Antibody Fv variants against a family 25 glycosyl hydrolase

The target is a family 25 glycosyl hydrolase from Selenomonadaceae, or possibly one domain of it. Its sequence is: MKGIDVSYANGRVNWDAVAAAGYKFAICRCTYGRHGIDETFIENVNGAHAAGLQVGAYHYSYALNVSQAIEEAEHCRKVIEDAGVLLELPVWFDMEDADGYKVKNGFAFDPNEITAMCRAFLDNIQLNCGVYASFSWLTTYIDWQSLGCAVWNAEWGPGDDIKGMMWQYTDNQHIPGAGYFDANYIYES

The site centres on a loop, with further surface supplied by a helix and by strands. The binder is an antibody Fv whose heavy (HC) and light (LC) chains are each numbered sequentially. It starts as: VH: QVQLVQSGAEVKKPGASVKVSCKASGYTFTDYYAHWVRQAPGQGLEWMGRISAVNGFTKYAPRLQDRVTMTRDTSTSTVYMELSSLRSEDTAVYYCARGTNFSPLDYWGQGTTVTVSS VL: DVVMTQSPLSLPVTLGQPASISCKSSQSLENLVGDNFVHWFQQRPGQSPRRLIYKVSNRSSGVPDRFSGSGSGTDFTLKISRVEAEDVGVYYCMQNLEVPDTFGQGTRLEIK

Co-folded model of the target and the binder:
Amino acid sequence: MKGIDVSYANGRVNWDAVAAAGYKFAICRCTYGRHGIDETFIENVNGAHAAGLQVGAYHYSYALNVSQAIEEAEHCRKVIEDAGVLLELPVWFDMEDADGYKVKNGFAFDPNEITAMCRAFLDNIQLNCGVYASFSWLTTYIDWQSLGCAVWNAEWGPGDDIKGMMWQYTDNQHIPGAGYFDANYIYES
Amino acid sequence: QVQLVQSGAEVKKPGASVKVSCKASGYTFTDYYAHWVRQAPGQGLEWMGRISAVNGFTKYAPRLQDRVTMTRDTSTSTVYMELSSLRSEDTAVYYCARGTNFSPLDYWGQGTTVTVSS
Amino acid sequence: DVVMTQSPLSLPVTLGQPASISCKSSQSLENLVGDNFVHWFQQRPGQSPRRLIYKVSNRSSGVPDRFSGSGSGTDFTLKISRVEAEDVGVYYCMQNLEVPDTFGQGTRLEIK
Repeated sequence: MKGIDVSYANGRVNWDAVAAAGYKFAICRCTYGRHGIDETFIENVNGAHAAGLQVGAYHYSYALNVSQAIEEAEHCRKVIEDAGVLLELPVWFDMEDADGYKVKNGFAFDPNEITAMCRAFLDNIQLNCGVYASFSWLTTYIDWQSLGCAVWNAEWGPGDDIKGMMWQYTDNQHIPGAGYFDANYIYES
Repeated sequence: QVQLVQSGAEVKKPGASVKVSCKASGYTFTDYYAHWVRQAPGQGLEWMGRISAVNGFTKYAPRLQDRVTMTRDTSTSTVYMELSSLRSEDTAVYYCARGTNFSPLDYWGQGTTVTVSS
Repeated sequence: DVVMTQSPLSLPVTLGQPASISCKSSQSLENLVGDNFVHWFQQRPGQSPRRLIYKVSNRSSGVPDRFSGSGSGTDFTLKISRVEAEDVGVYYCMQNLEVPDTFGQGTRLEIK
């Protein structure tokens, strides 16, 4: 089944148009770093549910070590608990460096450390969970097979070379009446 | 100005190997795949394989996978294609091209002529 | 391997007239999420190939709007609304849904 992922960057989402186009789920950013909260999280969860979509969440990591990844898991869990929302789909640990924060802070990009940070989040979130990363990170830094978790592979193109739980196949899906979104596929069994 | 500049023409004996280079400029090298495509004289195009510039992950055409190796050097923004156990049927112009999975083969090198003769 | 069959293989055209090239695949080129992965290339005499169209209908930068692409599933078409002298060359369709990527056999466009 197909779905989108959203954050504050998407602004106000026309959820009825998303549902009318045949999208069945939304993954909504809840938190980022050790203290950040996405101001649109509750609005997006409620809007998606009202349109009949299943909902999950994601956390954007700024962790530089295992201790910070643990703090991020505790922060994300508390925000979700305090929001009192129902999530039918996992909480995803978003491991990337799109804005260069890790580079800027002298992060060494050690595969063992990155995998341990993912492990730490997964072990401490206390909710159904998995890892989101690009195909490049999943094949370079993250030993996702050893983690034994749900995997959300970002690999924009015709197919998915990981075939975990979920595949992000584009960052530029046009949905009439709603705009442009990251678009995803969940494998059904 | 995206450019892909290939190494010069080569003449080889059957059973030898050839390694063709392709130097990229004018774009972020690690954001793209590099592909190799060949064209025998008077014939159409044959895809040989691709390599991810960022991590070196490869996919090869199955009929060539035992003889082809693609590598890259991110410090020089250069990709390489090596074809071993050369046969006369491998005589072709060899092109490198860049792309993404949604937008493949958008810029092409000038081609490298490889001649295999006894 | 996915076979890409082009027709016609030779296409003589009068300047200023339309041209149409068909590409048929041996299996559907639609992926799990409904996108079709067919691309079109032009090779002018003595030159490297140049991409015209990607993902069925998207023109590459610098390609004139007289070139258009359409189709889905197994049937795809490249159209040139008004052929110009610079359009002489060989045209190829290609798929990148299934490894190996495969090209059609080519269509030679010539001016009558």

Target loop residues Trp156, Gly157 and Pro158 are covered by HC Asn101 and Phe102 of CDR-H3 and LC Asn31 and Phe37 of CDR-L1. CDR-H2 meets the target's helix at Phe135 and Thr139, while LC Leu32 and Val33 lie against the strands. All structures and binding changes here come from computer prediction, not measurement. Each round modifies the baseline, meaning the best design so far.

With LC Phe37 to Pro in round 1, the binder's predicted hold on the target loosens sharply. The phenyl ring lies against target Gly157 and Pro158, and the variant cannot be placed reliably. Glycine leaves its backbone exposed to a flat ring, so losing that ring probably matters, though proline may also distort CDR-L1.

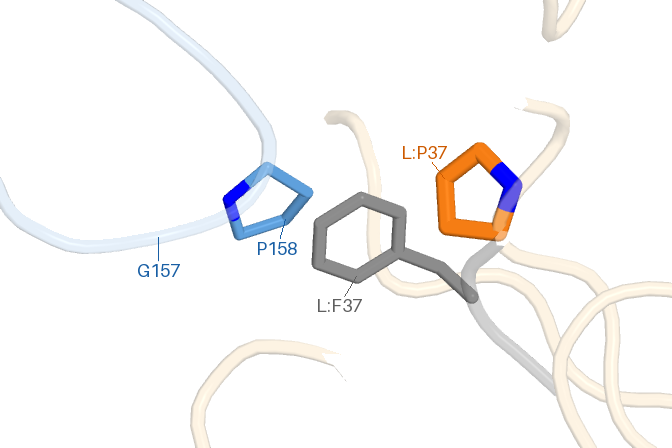
LC Phe37 to Pro, with the old side chain in gray, the new one in orange, and target Gly157 and Pro158 in blue. These views use one predicted model apiece and draw its polar contacts as dashes; the discussion ignores those that don't recur across predictions.

In round 2, LC Asn31 to Phe is expected to leave the Fv binding less tightly. The asparagine touches target Pro158 and hydrogen bonds to its backbone. The new contacts are uncertain, but phenylalanine adds bulk and cannot make that bond, either of which could explain the decline.

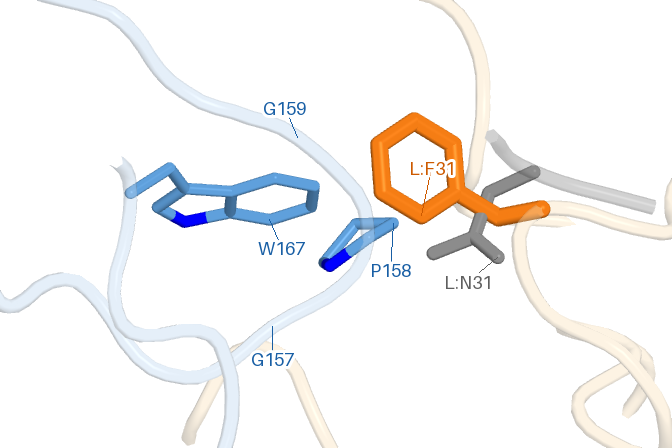
LC Asn31 to Phe, laid onto the baseline pose beside target Gly157, Pro158, Gly159 and Trp167.

The computed verdict on round 3, LC Phe37 to Met, is greatly reduced binding. No dependable arrangement replaces the ring's contact with target Gly157 and Pro158. Methionine is hydrophobic and lacks proline's backbone restrictions, so the result suggests that this patch needs a flat aromatic face in particular.

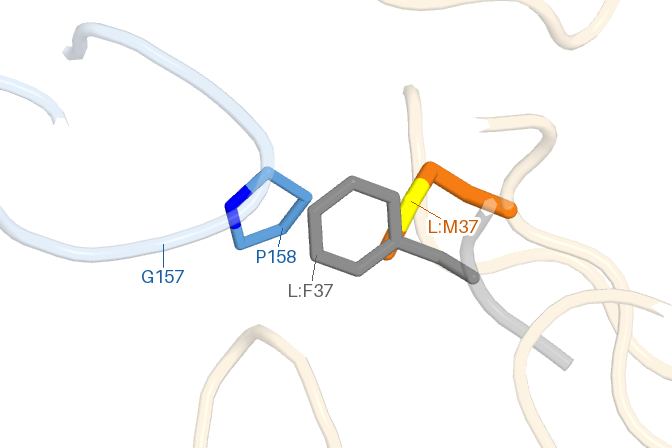
LC Phe37 to Met, with target Gly157 and Pro158.

When it comes to round 4, HC Asn55 to Ser with LC Asn31 to Val, predicted binding gets worse. In the baseline, HC Asn55 hydrogen bonds to target Thr139, and LC Asn31 to the target backbone at Pro158. Serine has a shorter reach and valine has no polar side chain, so both bonds may suffer. The variant's placement is unclear, and neither replacement can be blamed alone.

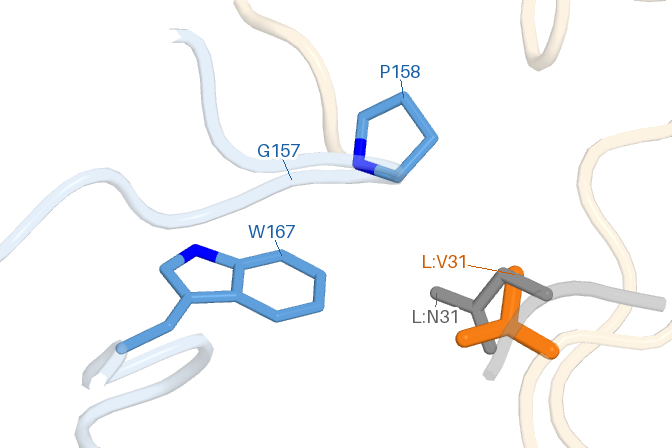
LC Asn31 to Val, overlaid on the baseline pose near target Gly157, Pro158 and Trp167.

As a variant of the baseline, LC Leu32 to Pro in round 5 is a weaker binder in the prediction. Leucine rests against Tyr185 on a target strand, whereas the proline's contacts are unresolved. Proline folds back onto its own backbone, so it probably offers the tyrosine less surface and may reshape CDR-L1.

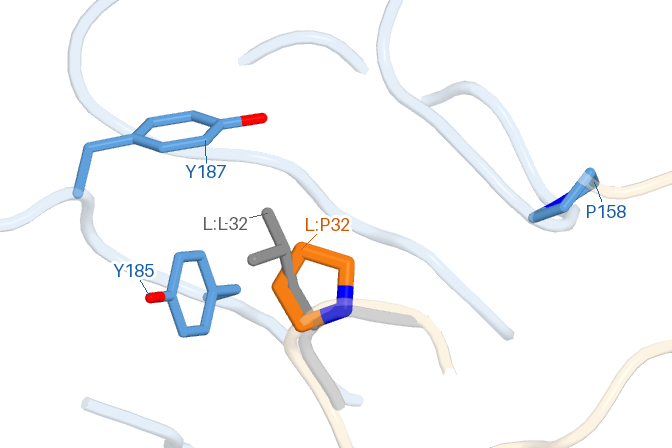
LC Leu32 to Pro, with target Pro158, Tyr185 and Tyr187.

With LC Leu32 to Ile in round 6, the modelled hold tightens, and this variant becomes the baseline. Isoleucine keeps target Tyr185 and also reaches Trp167. It is the same size as leucine but branches nearer the backbone, a shape that seems to suit these aromatic residues. Elsewhere, HC Phe57 gains contact with target Thr139 and HC Asn101 gains a hydrogen bond to the backbone of target Trp156, while HC Asn55 loses its bond to Thr139.

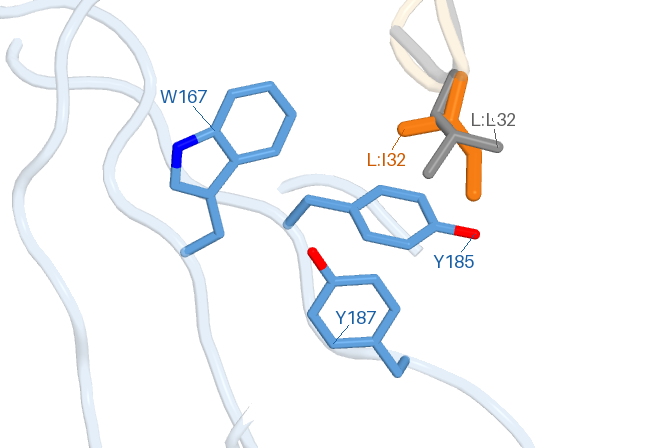
LC Leu32 to Ile, with target Trp167, Tyr185 and Tyr187.

Round 7 pairs HC Phe57 to Glu with LC Asn31 to Tyr, which is predicted to leave the Fv binding far less tightly. HC Phe57 sits against target Phe135 and Thr139, and LC Asn31 bonds to the backbone of target Pro158. The variant yields no trustworthy complex. A charge beside the helix's phenyl ring could be costly, as could a bulky ring in place of the small amide.

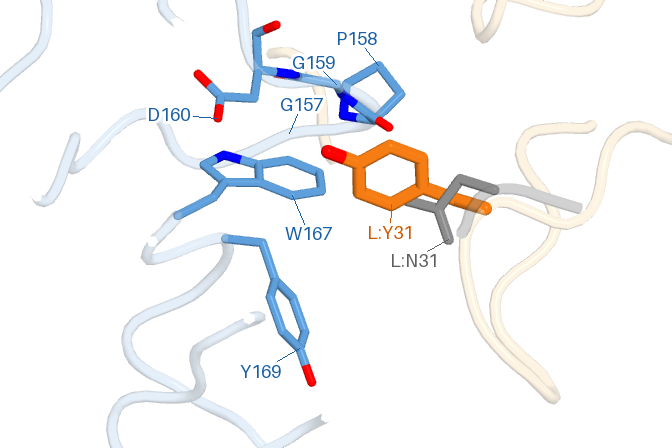
LC Asn31 to Tyr, laid onto the baseline pose with target Gly157 through Asp160, Trp167 and Tyr169.

The predicted verdict on round 8, HC Phe57 to Leu, is essentially unchanged binding, so the baseline keeps phenylalanine. Leucine only grazes target Phe135 and Thr139, where the ring makes fuller contact. Close aromatic packing on this helix therefore appears to contribute little.

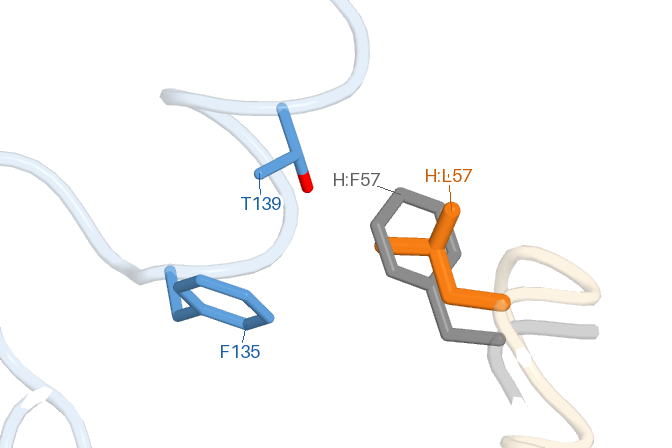
HC Phe57 to Leu, with target Phe135 and Thr139.

As for round 9, LC Ile32 to Trp, computed binding gets much worse. Isoleucine fits against target Trp167 and Tyr185, but with tryptophan the Fv finds no clear position. The indole is probably too large for a space that accommodates leucine and isoleucine.

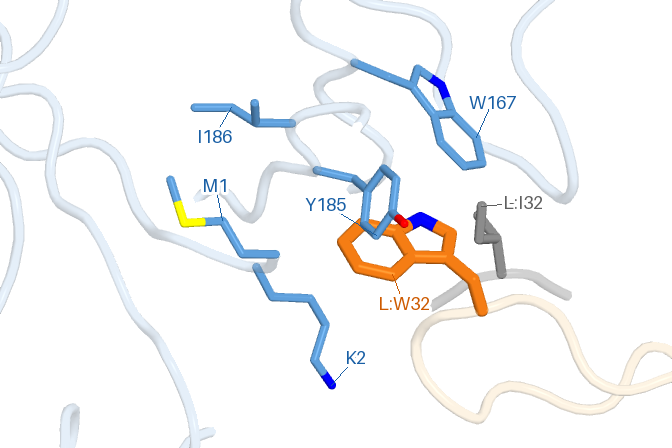
LC Ile32 to Trp, overlaid on the baseline pose among target Met1, Lys2, Trp167, Tyr185 and Ile186.

The round 10 variant, HC Phe57 to Trp, is modelled as a far weaker binder than the baseline. Whether it retains the contact with target Phe135 and Thr139 cannot be determined. Since the smaller leucine is tolerated, the likely problem is limited room beside the helix.

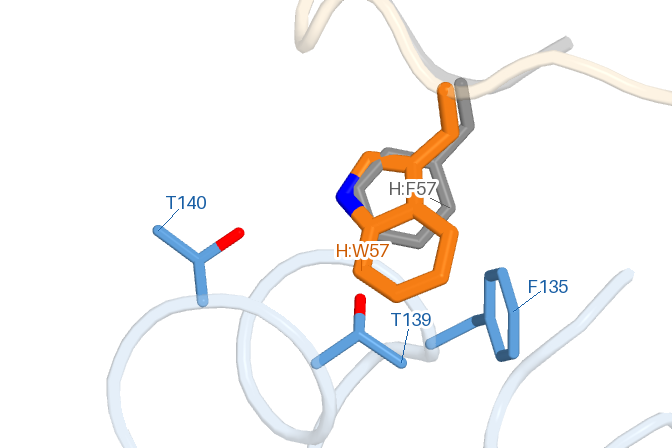
HC Phe57 to Trp, with target Phe135, Thr139 and Thr140.

With HC Lys59 to Asp and HC Asn101 to His in round 11, the predicted hold loosens greatly. HC Lys59 forms a salt bridge with target Asp161, while HC Asn101 bonds to the target backbone at Trp156 and touches Gly157 and Pro158. The new geometry is uncertain. Aspartate would set like charges together and histidine may crowd the loop, but their effects cannot be separated.

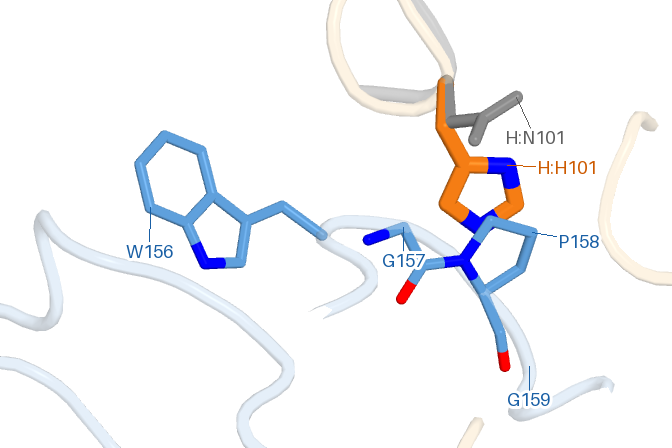
HC Asn101 to His, laid onto the baseline pose beside target Trp156, Gly157, Pro158 and Gly159.

In round 12, HC Asn101 to Gly is expected to leave the Fv binding much more tightly, and it joins LC Ile32 in the baseline. Glycine gives up the hydrogen bond to target Trp156 and scarcely brushes that residue, Gly157 and Pro158, while HC Asn55 regains its bond to target Thr139. These contacts alone do not explain so large a gain. Removing the side chain may relieve crowding or let CDR-H3 adopt a more favorable backbone shape.

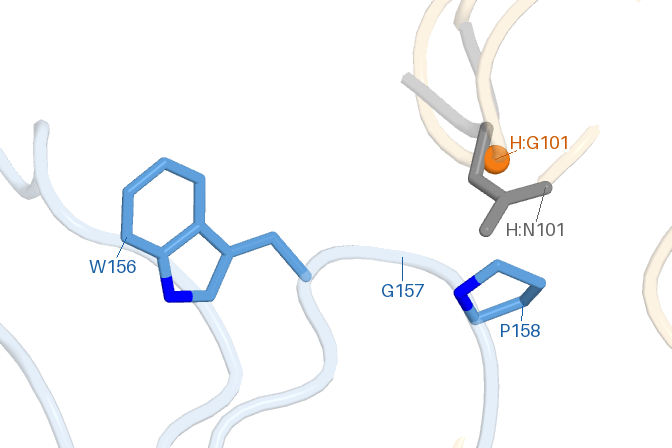
HC Asn101 to Gly, with target Trp156, Gly157 and Pro158.

The computed verdict on round 13, HC Phe102 to Met with LC Asn31 to Trp, is severely reduced binding. HC Phe102 spans target Trp156, Gly157, Tyr169 and Thr170, and LC Asn31 supplies the bond to the backbone of target Pro158. No reliable pose emerges for the pair. The loss fits the other replacements of LC Asn31, although methionine may contribute.

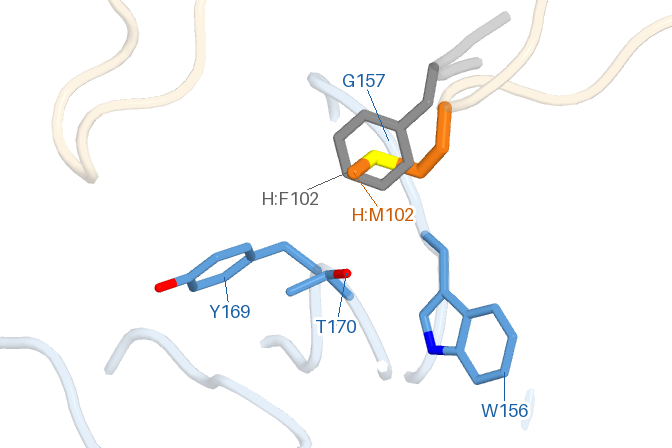
HC Phe102 to Met, with target Trp156, Gly157, Tyr169 and Thr170.

When it comes to round 14, HC Phe102 to Leu with LC Phe37 to Trp, predicted binding gets better, and both enter the baseline. HC Leu102 keeps target Trp156 but gives up Gly157, Tyr169 and Thr170. LC Trp37 covers target Gly157 and Pro158 as phenylalanine does, and the backbone of LC Val33 gains a hydrogen bond to target Lys2. A broader ring and a smaller partner may share the loop surface well, but neither replacement is tested alone.

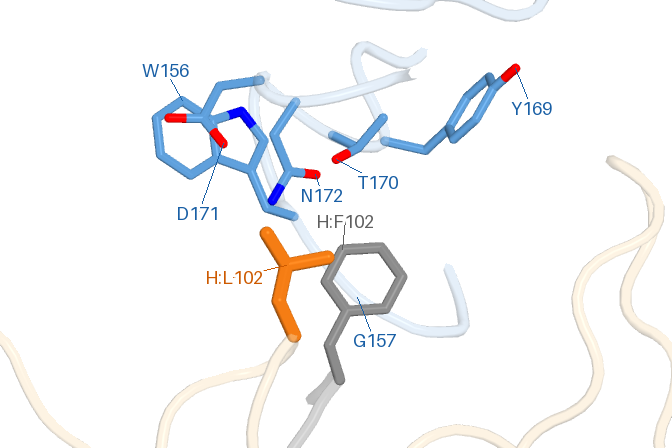
HC Phe102 to Leu, with target Trp156, Gly157 and Tyr169 through Asn172.

As a variant of the baseline, HC Gly101 to Val with LC Leu97 to Trp in round 15 is predicted to be a much weaker binder. HC Gly101 only skims target Trp156 through Pro158, and LC Leu97, in CDR-L3, hardly reaches Pro158. The variant's contacts cannot be assigned. Both replacements add bulk near the same loop, so crowding by either is plausible, and neither is kept.

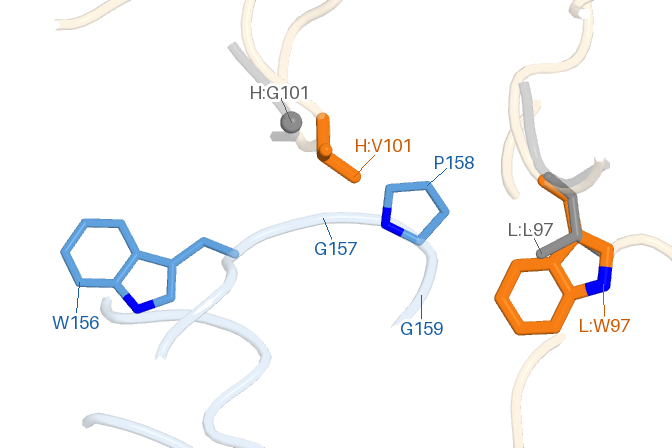
LC Leu97 to Trp and HC Gly101 to Val, overlaid on the baseline pose with target Trp156 through Gly159.

The best design overall is the round 14 variant, carrying HC Asn101 to Gly, HC Phe102 to Leu, LC Leu32 to Ile and LC Phe37 to Trp. Its interface is modelled with confidence, and its predicted binding is far better than that of the start. Its sequence is: VH: QVQLVQSGAEVKKPGASVKVSCKASGYTFTDYYAHWVRQAPGQGLEWMGRISAVNGFTKYAPRLQDRVTMTRDTSTSTVYMELSSLRSEDTAVYYCARGTGLSPLDYWGQGTTVTVSS VL: DVVMTQSPLSLPVTLGQPASISCKSSQSLENIVGDNWVHWFQQRPGQSPRRLIYKVSNRSSGVPDRFSGSGSGTDFTLKISRVEAEDVGVYYCMQNLEVPDTFGQGTRLEIK

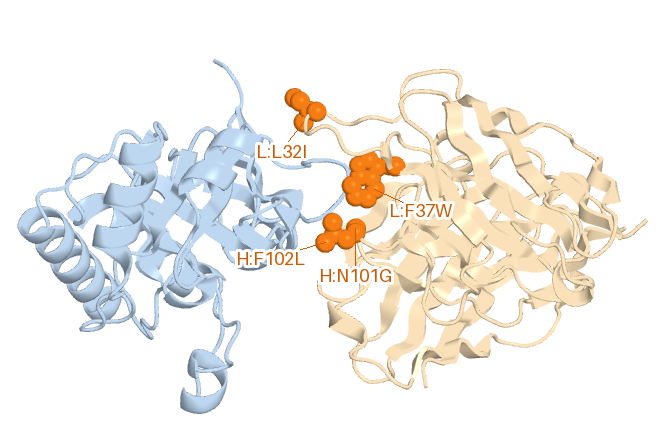
The final complex, with the target in pale blue, the binder in pale orange and side chains that differ from the start as orange spheres.

At the target loop, the predictions favor an aromatic face at LC 37 over Gly157 and Pro158, asparagine at LC 31 to bond with the backbone, and glycine at HC 101. A hydrophobic side chain at HC 102 meets target Trp156, with leucine favored in combination with LC Trp37. On the strands, they favor isoleucine at LC 32 against target Trp167 and Tyr185, and at the helix either phenylalanine or leucine serves at HC 57. The best design also keeps LC Val33 against target Lys2, Tyr169 and Tyr185, HC Asn55 bonded to target Thr139, and HC Lys59 paired with target Asp161, though no round isolates their contributions.

The predictions disfavor proline or methionine at LC 37, proline or tryptophan at LC 32, tryptophan at HC 57 and phenylalanine at LC 31. On the weaker evidence of paired replacements, they also argue against valine or other rings at LC 31, acidic residues at HC 57 and 59, and added bulk at HC 101 and LC 97.